Shaping an antibody Fv against an archaeal adenylate kinase

The target is an archaeal adenylate kinase, UniProt Q9V1V9, with this sequence: MSFVVIITGIPGVGKSTITRLALQRTKAKFKLINFGDLMFEEAVKAGLVNHRDEMRKLPLEIQRDLQMKVAKKISEMARQQPILLDTHATIKTPHGYLLGLPYEVIKTLNPNFIVIIEATPSEILGRRLRDLKRDRDVETEEQIQRHQDLNRAAAIAYAMHSNALIKIIENHEDKGLEEAVNELVEILDLAVKEYA

The binder is an antibody Fv that starts as: VH: QVQLVQSGAEVKKPGASVKVSCETSGYTFTSYGISWVRQAPGHGLEWMGWISAYNGNTNYAQKLQGRVTMTTDTSTSTAYMELRSLRSDDTAVYYCARDRFYYYGMDVWGQGTLVTVSS VL: DIQMTQSPSSVSASVGDRVTITCRASQGISSWLAWFQHKPGKAPKLLIYAASSLQSGVPSRFSGSGSGTDFTLTISSLQPEDFATYYCQQADSFPRTFGQGTRLEIK

A model of the two together, with the target as the first chain:
Amino acid sequence: MSFVVIITGIPGVGKSTITRLALQRTKAKFKLINFGDLMFEEAVKAGLVNHRDEMRKLPLEIQRDLQMKVAKKISEMARQQPILLDTHATIKTPHGYLLGLPYEVIKTLNPNFIVIIEATPSEILGRRLRDLKRDRDVETEEQIQRHQDLNRAAAIAYAMHSNALIKIIENHEDKGLEEAVNELVEILDLAVKEYA
Amino acid sequence: QVQLVQSGAEVKKPGASVKVSCETSGYTFTSYGISWVRQAPGHGLEWMGWISAYNGNTNYAQKLQGRVTMTTDTSTSTAYMELRSLRSDDTAVYYCARDRFYYYGMDVWGQGTLVTVSS
Amino acid sequence: DIQMTQSPSSVSASVGDRVTITCRASQGISSWLAWFQHKPGKAPKLLIYAASSLQSGVPSRFSGSGSGTDFTLTISSLQPEDFATYYCQQADSFPRTFGQGTRLEIK
């Protein structure tokens, strides 16, 4: 038995706040895992890197091996308690978008749900500008929408390989936070019967 | 075909150093690490340490820390292991192995180098 | 350091016998466990990686199972060439550690 929920959303959608509040309120005792953090932890243990910025410079074969190690570790942890997995479905590069989770990684994770946190492009842009008080490469609203569209498409592809259900949760500025948290809690509470 | 060819047997006195080479071929040297493993007579396999051929990072077994140095030369696709301040209990066969990380393990090994430490 | 304990330390068996060797880790190592065969005068040979995956060129009579802390190598029908010492090795973290070995001898 296992219960794995992938949660994703582009920067500025409010994913961290929703996740924290939902974990406080759910009946299930989830373990929150950031895929990239666990990747870095394993790379340091292996002596492959000393600093996080070296991670993207690793040869592709090494990155794939690390992804598989992390996926197997998460899958085994999921036997003992439900897992909420925070990860990027897509990664923007200068030459296009890279899918964050290869087929073999998704197959190993075998998620029950892929939860996508979204907001309007204008809300996302506004949050990014308020949270970032320095010189930054800021996406336009059109680029933000395109990124959200690709993130959703990646989630669909992952669901096809795992039979995961897709849930889109909208996080709107005024009254949407409580509703978004409650929607996530409803999903997380499903894990109670899997571990009873 | 992947091949690891080690330097020949050595006889050393206590207090000396030995440097064993491991010349690789048949794969992209900088994409993998090299582990060094030894076996003393009558004993099991003992992992000595590892070096990344990509960036030169190392990890050494605690009991050998301070006495062992592992290096690579990417121009010749060769790994080296130097063990200093030799003692009689360092008499062993020393192996290098291509380390394909956690998932694939140490899949191809060198033929072994006998190092004998005697007075 | 993660301690790897093999059992038994030696076994006597005949050609055709089924042999099972176990390996226990002192802490969880997921599936990052390899099995090696080692014959005198030869380099160790990788048999099984990632606990259960058969290395290319290794006969199918070898199999591995387990996860977490408890692992098993099985040889379903011994052949004359299988008499050797077998080692498990964890690759989860540094330092890499080997079990003490299991010597498989002809009866």

The site spans two target helices and the stretch between them. It offers hydrophobic side chains such as Leu48, Leu58, Ile62 and Leu66 among charged ones such as Glu61, Asp65, Lys69 and Lys72.

Binder residues are marked HC for heavy chain or LC for light chain, and unmarked residues belong to the target. Numbering runs sequentially along each chain, without an antibody numbering scheme. Every structure and every verdict on binding here is computed, not measured. Each mutant is compared with the parent sequence, the best design so far. The first parent has no reliable modelled position on the target.

1. Can you estimate whether HC Thr30Ile + LC Arg96Tyr improves, impairs or maintains binding? Prediction: It likely maintains the same poor showing. Both swaps make a binding loop more hydrophobic, but the Fv still has no convincing placement, so there are no contacts to interpret. The parent sequence stays.

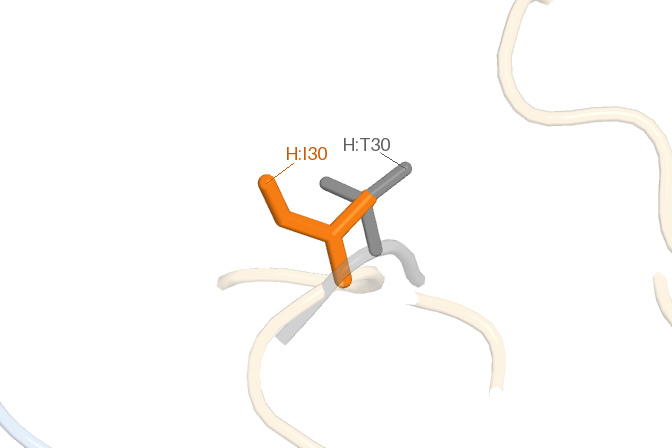
HC Thr30Ile, with the old side chain gray and the new one orange; target residues, blue in close-ups, are too distant to appear here. In every panel, a dashed line is a polar contact in that particular model; only those that persist from model to model count as bonds in the text.

2. Suppose the parent sequence acquires LC Arg96Trp: which way does binding move? Prediction: Upward, most likely. The Fv now takes a defined position, although LC Trp96 makes no lasting contact with the target. The benefit is presumably indirect: a broad aromatic ring in place of a flexible, charged side chain may support the neighbouring loops. We carry this swap forward.

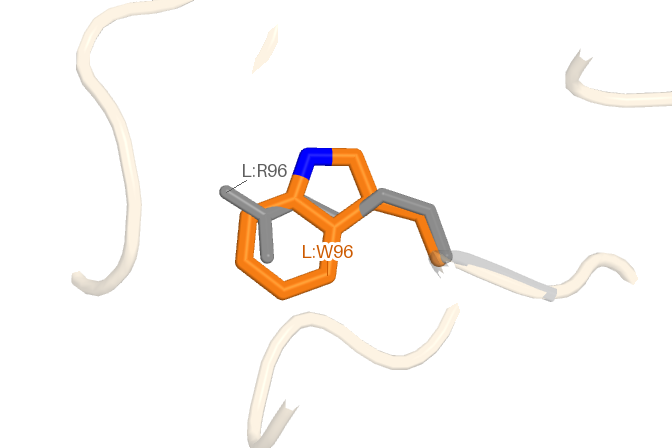
LC Arg96Trp, with the old binder laid onto the new pose and no target residue near enough to draw.

3. Is HC Tyr54Trp + LC Trp96Tyr a stronger or weaker binder than the parent sequence? Prediction: Weaker. In the parent, HC Tyr54 hydrogen-bonds to the backbone of Lys57 and rests against Lys57, Leu58 and Pro59. The mutant cannot be placed reliably. The larger ring may fit that loop badly, or giving up LC Trp96 may undo the previous gain. Neither swap is kept.

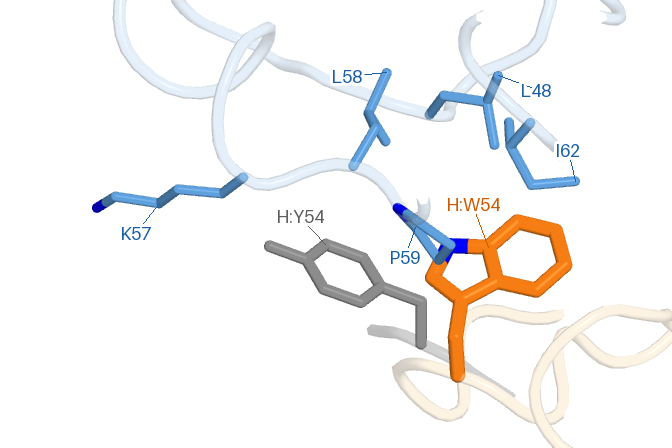
HC Tyr54Trp beside target Leu48, Lys57, Leu58, Pro59 and Ile62.

4. May I ask whether HC Gly33Tyr + HC Phe101Leu + LC Trp96Tyr is bad news for binding? Prediction: Yes, it is bad news. Of the three original residues, only HC Phe101 steadily touches the target, at Ala46, Leu48 and Asp65. The mutant has no trustworthy arrangement, so its contacts cannot tell us which swap is responsible. We keep the parent sequence.

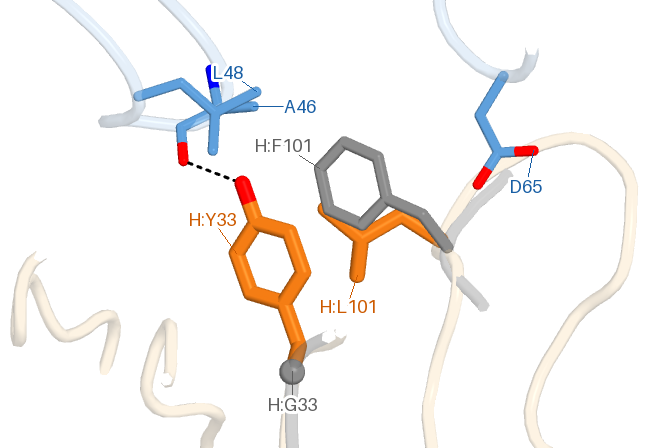
HC Gly33Tyr + HC Phe101Leu with target Ala46, Leu48 and Asp65.

5. Before HC Gly33Leu + HC Phe101Leu goes on the order sheet, does it hurt binding? Prediction: No, it helps a great deal. HC Leu33 brushes Leu48 and Ile62, where glycine offers no side chain, and HC Leu101 lies against Asp65 and Leu66. New hydrogen bonds join HC Asn59 to the Ala46 backbone and the HC Tyr104 backbone to Asp65. Meanwhile, HC Asn55 and HC Asn57 lose their bonds to the Leu48 and Gly47 backbones, and HC Tyr102 stops packing against Asp65. The two leucines may together seat the Fv better on the helix's hydrophobic surface. Both are carried forward.

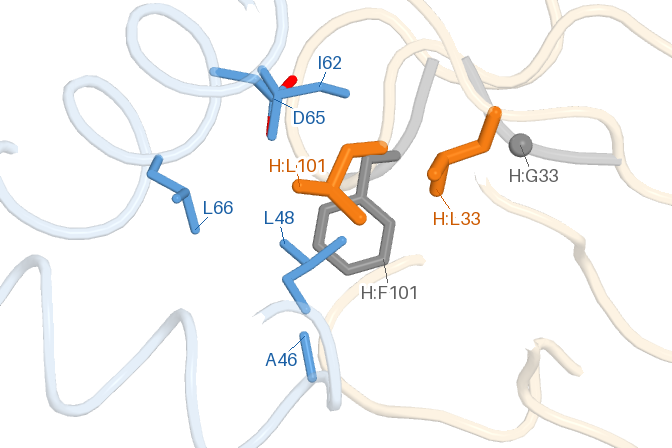
HC Gly33Leu + HC Phe101Leu with target Ala46, Leu48, Ile62, Asp65 and Leu66.

6. Would you expect HC Ser52Thr + HC Asn55Ser + HC Asn59Lys to improve, impair or maintain binding? Prediction: It likely maintains it. A faint touch on Leu48 passes from HC position 55 to HC Thr52. HC Lys59 lacks the asparagine's hydrogen bond to the Ala46 backbone, but HC Tyr102 gains one and also meets Glu42, while HC Leu33 settles against Ile62. Gains and losses appear to cancel, and the parent sequence stands.

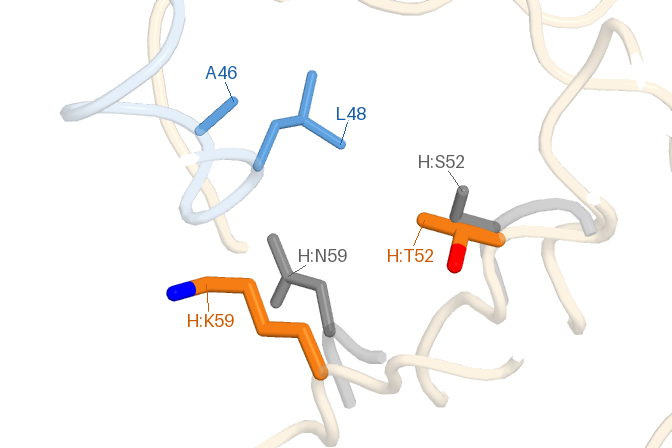
HC Ser52Thr + HC Asn59Lys near target Ala46 and Leu48.

7. If the parent sequence takes on HC Leu33Ile + LC Trp96Tyr, where does binding go? Prediction: Downward, most likely. HC Ile33 sits more firmly against Ile62, though it no longer grazes Leu48, and HC Tyr103 reaches Lys72. These contacts do not explain the decline. The smaller ring at LC position 96, still without steady target contact, may support the loops less well. Both swaps are dropped.

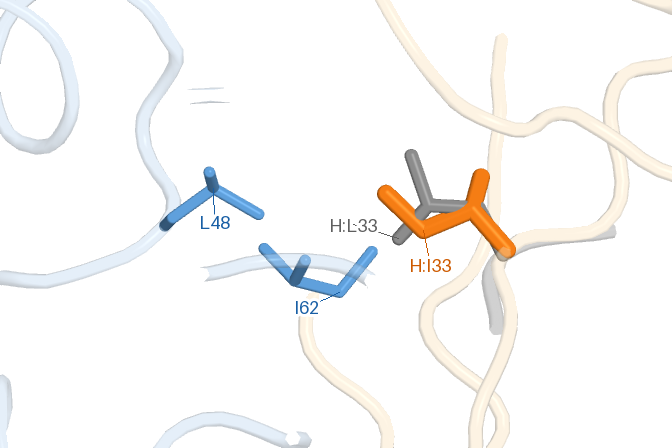
HC Leu33Ile with target Leu48 and Ile62.

8. Does HC Leu33Tyr + HC Leu101Phe + LC Trp96Tyr make a stronger or weaker binder than the parent sequence? Prediction: Much weaker. The parent's leucines lie near Leu48 and Ile62 and against Asp65 and Leu66, whereas the mutant has no dependable placement. Aromatic rings may be too bulky for this seating, though the loss of LC Trp96 could also contribute. The parent sequence remains.

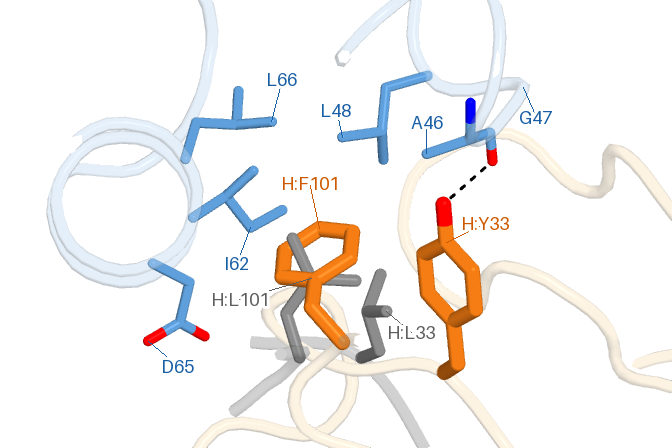
HC Leu33Tyr + HC Leu101Phe among target Ala46, Gly47, Leu48, Ile62, Asp65 and Leu66.

9. Would you say HC Leu33Gly + HC Leu101Ile + LC Trp96Tyr is bad news for binding? Prediction: Yes, very bad news. Again no credible complex emerges, and this time added bulk cannot be the reason. Glycine removes the side chain near Leu48 and Ile62, and isoleucine changes the branching next to Asp65 and Leu66. Shape may matter as well as hydrophobicity, but the LC swap again clouds the comparison. Nothing is kept.

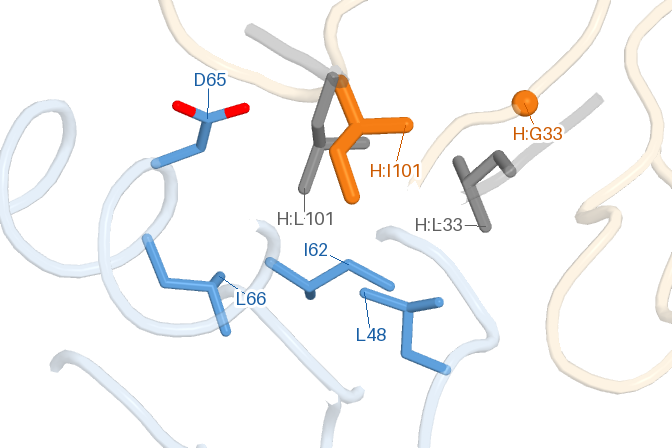
HC Leu33Gly + HC Leu101Ile with target Leu48, Ile62, Asp65 and Leu66.

10. What is your estimate for HC Tyr54Met + HC Tyr103Asn + HC Tyr104Asn + LC Ser30His: does it improve, impair or maintain binding? Prediction: It likely impairs it. HC Asn103 adds hydrogen bonds to Asp65 and Lys72, and LC His30 preserves the bond to Glu76. But the packing of HC Tyr103 against Met68 is gone, HC Met54 lets go of Lys57, and HC Asn104 only grazes Asp65. HC Leu101 and HC Tyr102 also lose packing against Asp65 and Leu66, respectively. New polar bonds must compete with water and may not repay those losses. We stay with the parent sequence.

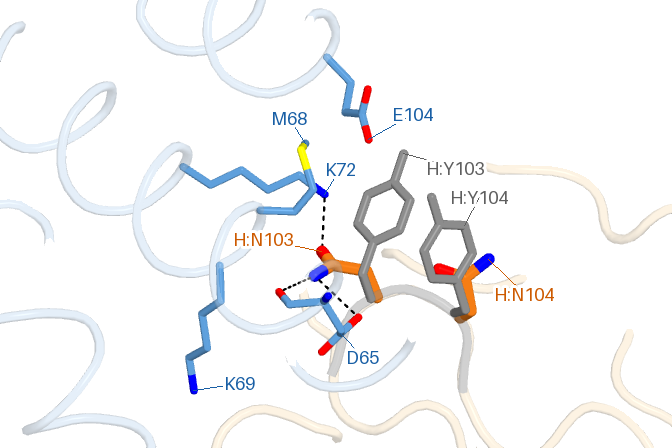
HC Tyr103Asn + HC Tyr104Asn with target Asp65, Met68, Lys69, Lys72 and Glu104.

11. Imagine adding HC Ser52Thr + HC Tyr54Phe + HC Asn55Ser + HC Asn57Arg + LC Ala34Asn: which way does binding move? Prediction: Upward, most likely. Where HC Asn57 only skims the target loop, the longer HC Arg57 lies along Leu48 and Val49, hydrogen-bonds to the Leu48 backbone and forms a salt bridge with Glu54. HC Phe54 gives up Lys57 but keeps Leu58 and Pro59 and adds Ile62. Glu61 trades a salt bridge with HC Arg100 for a hydrogen bond with HC Ser31. The other three swapped residues make little or no contact, so the arginine and phenylalanine are plausible contributors, though neither is tested alone. All five swaps go forward.

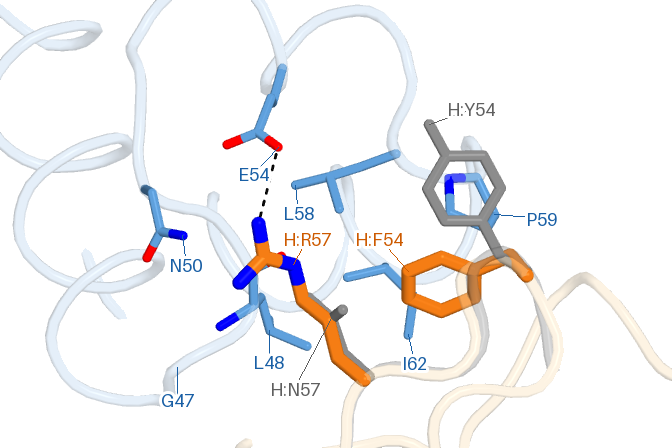
HC Tyr54Phe + HC Asn57Arg with target Gly47, Leu48, Asn50, Glu54, Leu58, Pro59 and Ile62.

12. Is HC Ala53Pro + LC Asn34Ala + LC Ala50Asp stronger or weaker than the parent sequence? Prediction: Neither, it is about on par. LC Asp50 gains a salt bridge with Lys72, while the other two positions have no steady target contact before or after. Pairing surface charges often returns little more than it costs to shed their water, which may be the case here. The parent sequence is retained.

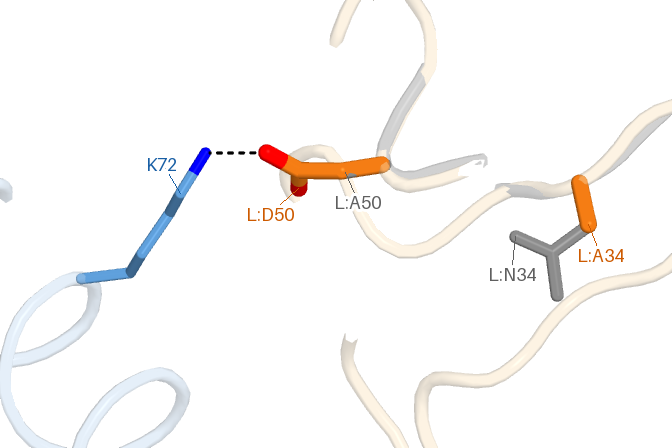
LC Asn34Ala + LC Ala50Asp with target Lys72.

13. May I ask whether HC Ala53Pro alone is bad news for binding? Prediction: No, it is neither good nor bad. Neither alanine nor proline engages the target, although nearby HC Trp50 loses its packing against Leu48. The loop seems to tolerate proline's constrained backbone without profiting from it. The swap is left behind.

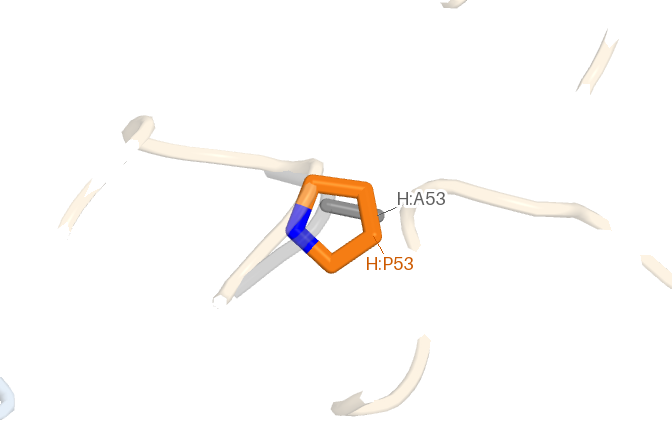
HC Ala53Pro, with no target residue close enough to show.

14. Before we order LC Ala50Asp + LC Ser93Thr, does it hurt binding? Prediction: No, it is essentially neutral. Lys72 gains the salt bridge with LC Asp50 and a hydrogen bond with LC Ser31, while LC position 93 stays unengaged. HC Arg57 exchanges its Glu54 salt bridge for hydrogen bonds to Asn50 and the Gly47 backbone, and HC Tyr104 loses its backbone bond to Asp65. This looks like an even trade of polar contacts, and the parent sequence holds.

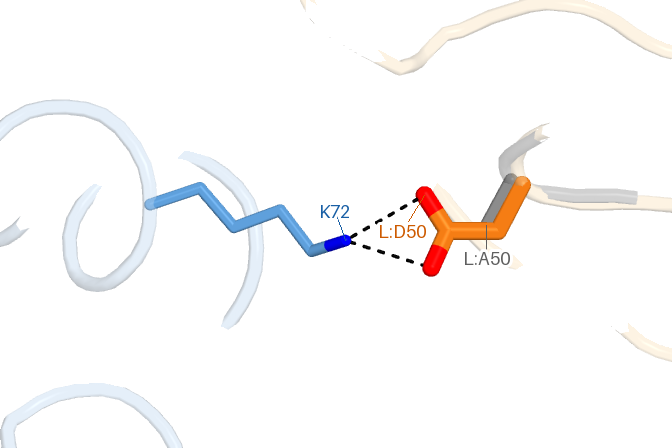
LC Ala50Asp beside target Lys72.

15. Can you judge whether HC Trp50Leu + HC Arg57Tyr improves, impairs or maintains binding? Prediction: It likely impairs it. The smaller HC Leu50 loses the tryptophan's contact with Leu48. HC Tyr57 rests on Gly47 and Leu48 and bonds to the Ala46 backbone, but lacks the arginine's links to Val49, Glu54 and the Leu48 backbone. HC Phe54 also slips off Leu58. A looser hold around Leu48 may outweigh new contacts from HC Arg100 and HC Tyr102. Neither swap is adopted.

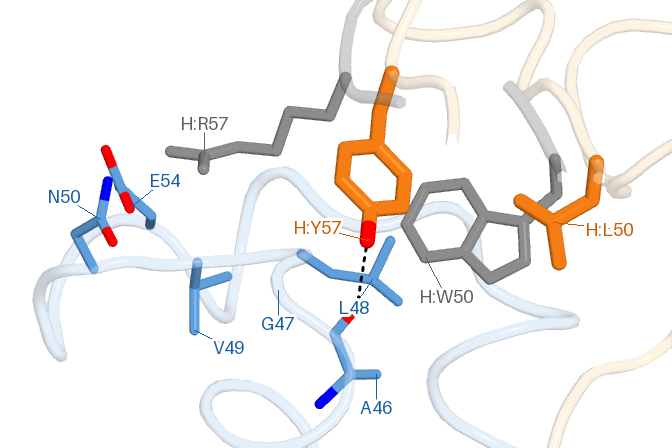
HC Trp50Leu + HC Arg57Tyr with target Ala46 through Asn50 and Glu54.

16. If the parent sequence acquires HC Ala53Pro + HC Met106Leu + LC Ala50Asp, where does binding move? Prediction: Probably nowhere. Of the new residues, only LC Asp50 engages the target, again at Lys72. HC Leu33, HC Trp50 and HC Arg57 add contacts around Gly47 and Leu48, perhaps offset as HC Ser31 loses its bond to Glu61 and HC Arg57 its bridge to Glu54. The parent sequence is unchanged.

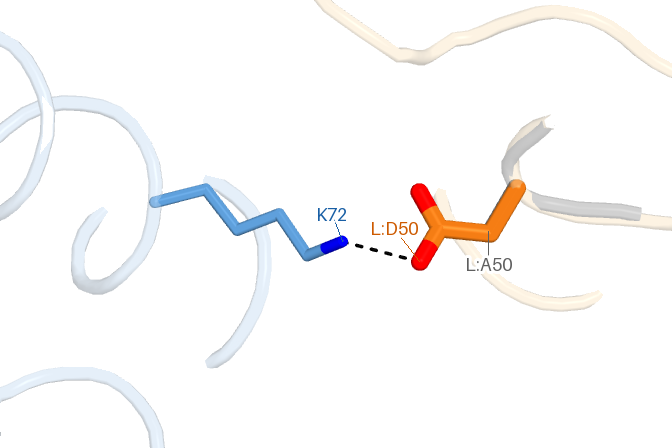
LC Ala50Asp shown with target Lys72.

17. Is HC Ser31Thr + HC Met106Leu a stronger or weaker binder than the parent sequence? Prediction: Slightly stronger. HC Thr31, with its extra methyl group, leans against Glu61 where serine makes a hydrogen bond. HC position 106 remains out of steady contact. HC Arg57 trades Glu54 for Asn50 and the Gly47 backbone, HC Leu33 loses packing against Ile62, and HC Tyr104 loses its bond to Asp65. These mixed changes do not clearly explain the small gain. Both swaps are carried forward.

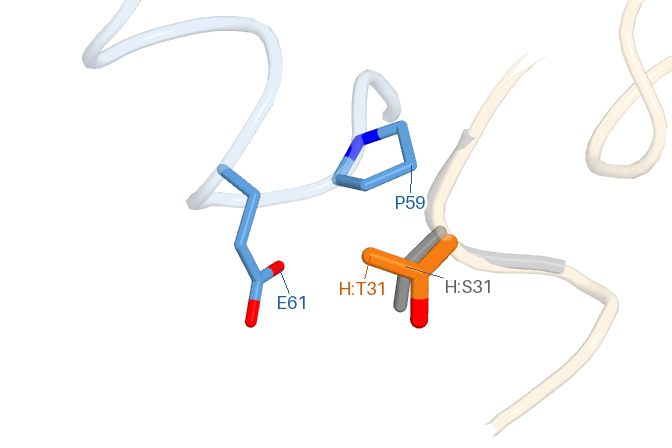
HC Ser31Thr with target Pro59 and Glu61.

18. Before HC Ala53Pro + LC Ala50Asp joins the order sheet, does it hurt binding? Prediction: No, it is essentially neutral. HC Pro53, like alanine, makes no lasting contact. Lys72 again gains a salt bridge with LC Asp50 and a hydrogen bond with LC Ser31, which suggests that these interactions form readily but are worth little. We keep the parent sequence.

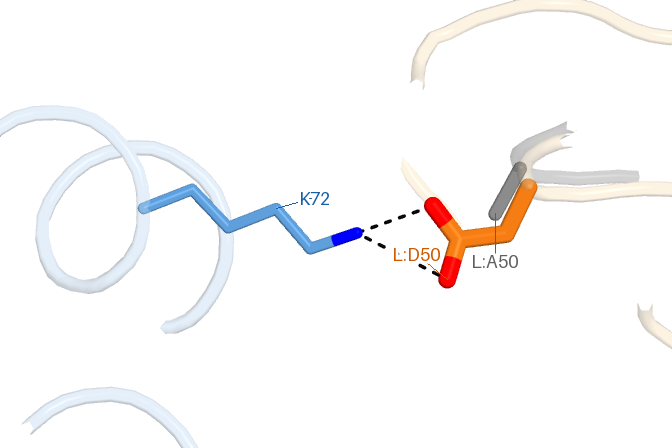
LC Ala50Asp next to target Lys72.

The best design overall is mutant 17, which has a confidently modelled interface and is predicted to bind far better than the start. It accumulates the swaps of mutants 2, 5, 11 and 17: VH: QVQLVQSGAEVKKPGASVKVSCETSGYTFTTYLISWVRQAPGHGLEWMGWITAFSGRTNYAQKLQGRVTMTTDTSTSTAYMELRSLRSDDTAVYYCARDRLYYYGLDVWGQGTLVTVSS VL: DIQMTQSPSSVSASVGDRVTITCRASQGISSWLNWFQHKPGKAPKLLIYAASSLQSGVPSRFSGSGSGTDFTLTISSLQPEDFATYYCQQADSFPWTFGQGTRLEIK

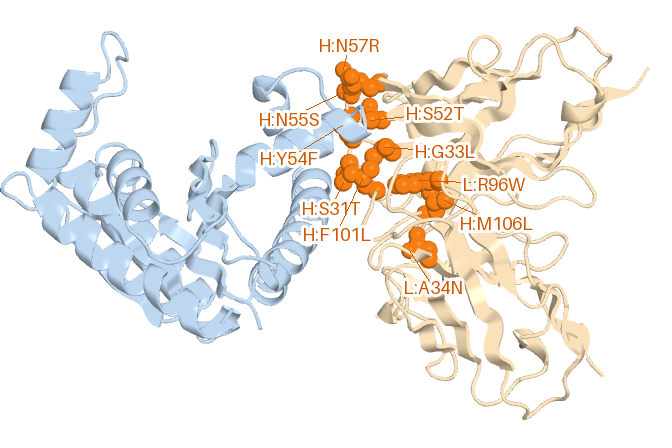
The whole final complex, with the target pale blue, the binder pale orange and the side chains that differ from the start as orange spheres.

So what does this target want from a binder? At the target's loops, the predictions favor aromatic packing, with HC Trp50 against Leu48 and HC Phe54 across Leu58, Pro59 and neighbouring Ile62. They also favor a long hydrogen-bond donor, HC Arg57, running from Gly47 to Asn50.

Along the helix, they favor aliphatic HC Leu101 against Asp65 and Leu66. HC Tyr102 and HC Tyr103 bond to Asp65 through their backbones while covering Leu66, Met68 and Lys69. HC Thr31 and HC Tyr32 meet Glu61. The light chain adds aromatic LC Trp32 over Met68, Lys69 and Lys72, acidic LC Asp92 at Lys69, polar LC Ser30 at Glu76 and, on the other helix, LC Phe94 at Ala46. The favored designs also carry LC Trp96 and HC Leu33, despite their having little or no direct contact.

The predictions go against combinations that replace those leucines or LC Trp96, shrink HC Tyr103 and HC Tyr104 to asparagine, or remove HC Trp50 and HC Arg57, although no single swap can be blamed. They give no clear reward to mutants that add a salt bridge at Lys72. On the whole, they favor well-fitted hydrophobic packing supported by backbone hydrogen bonds over simply adding polar contacts.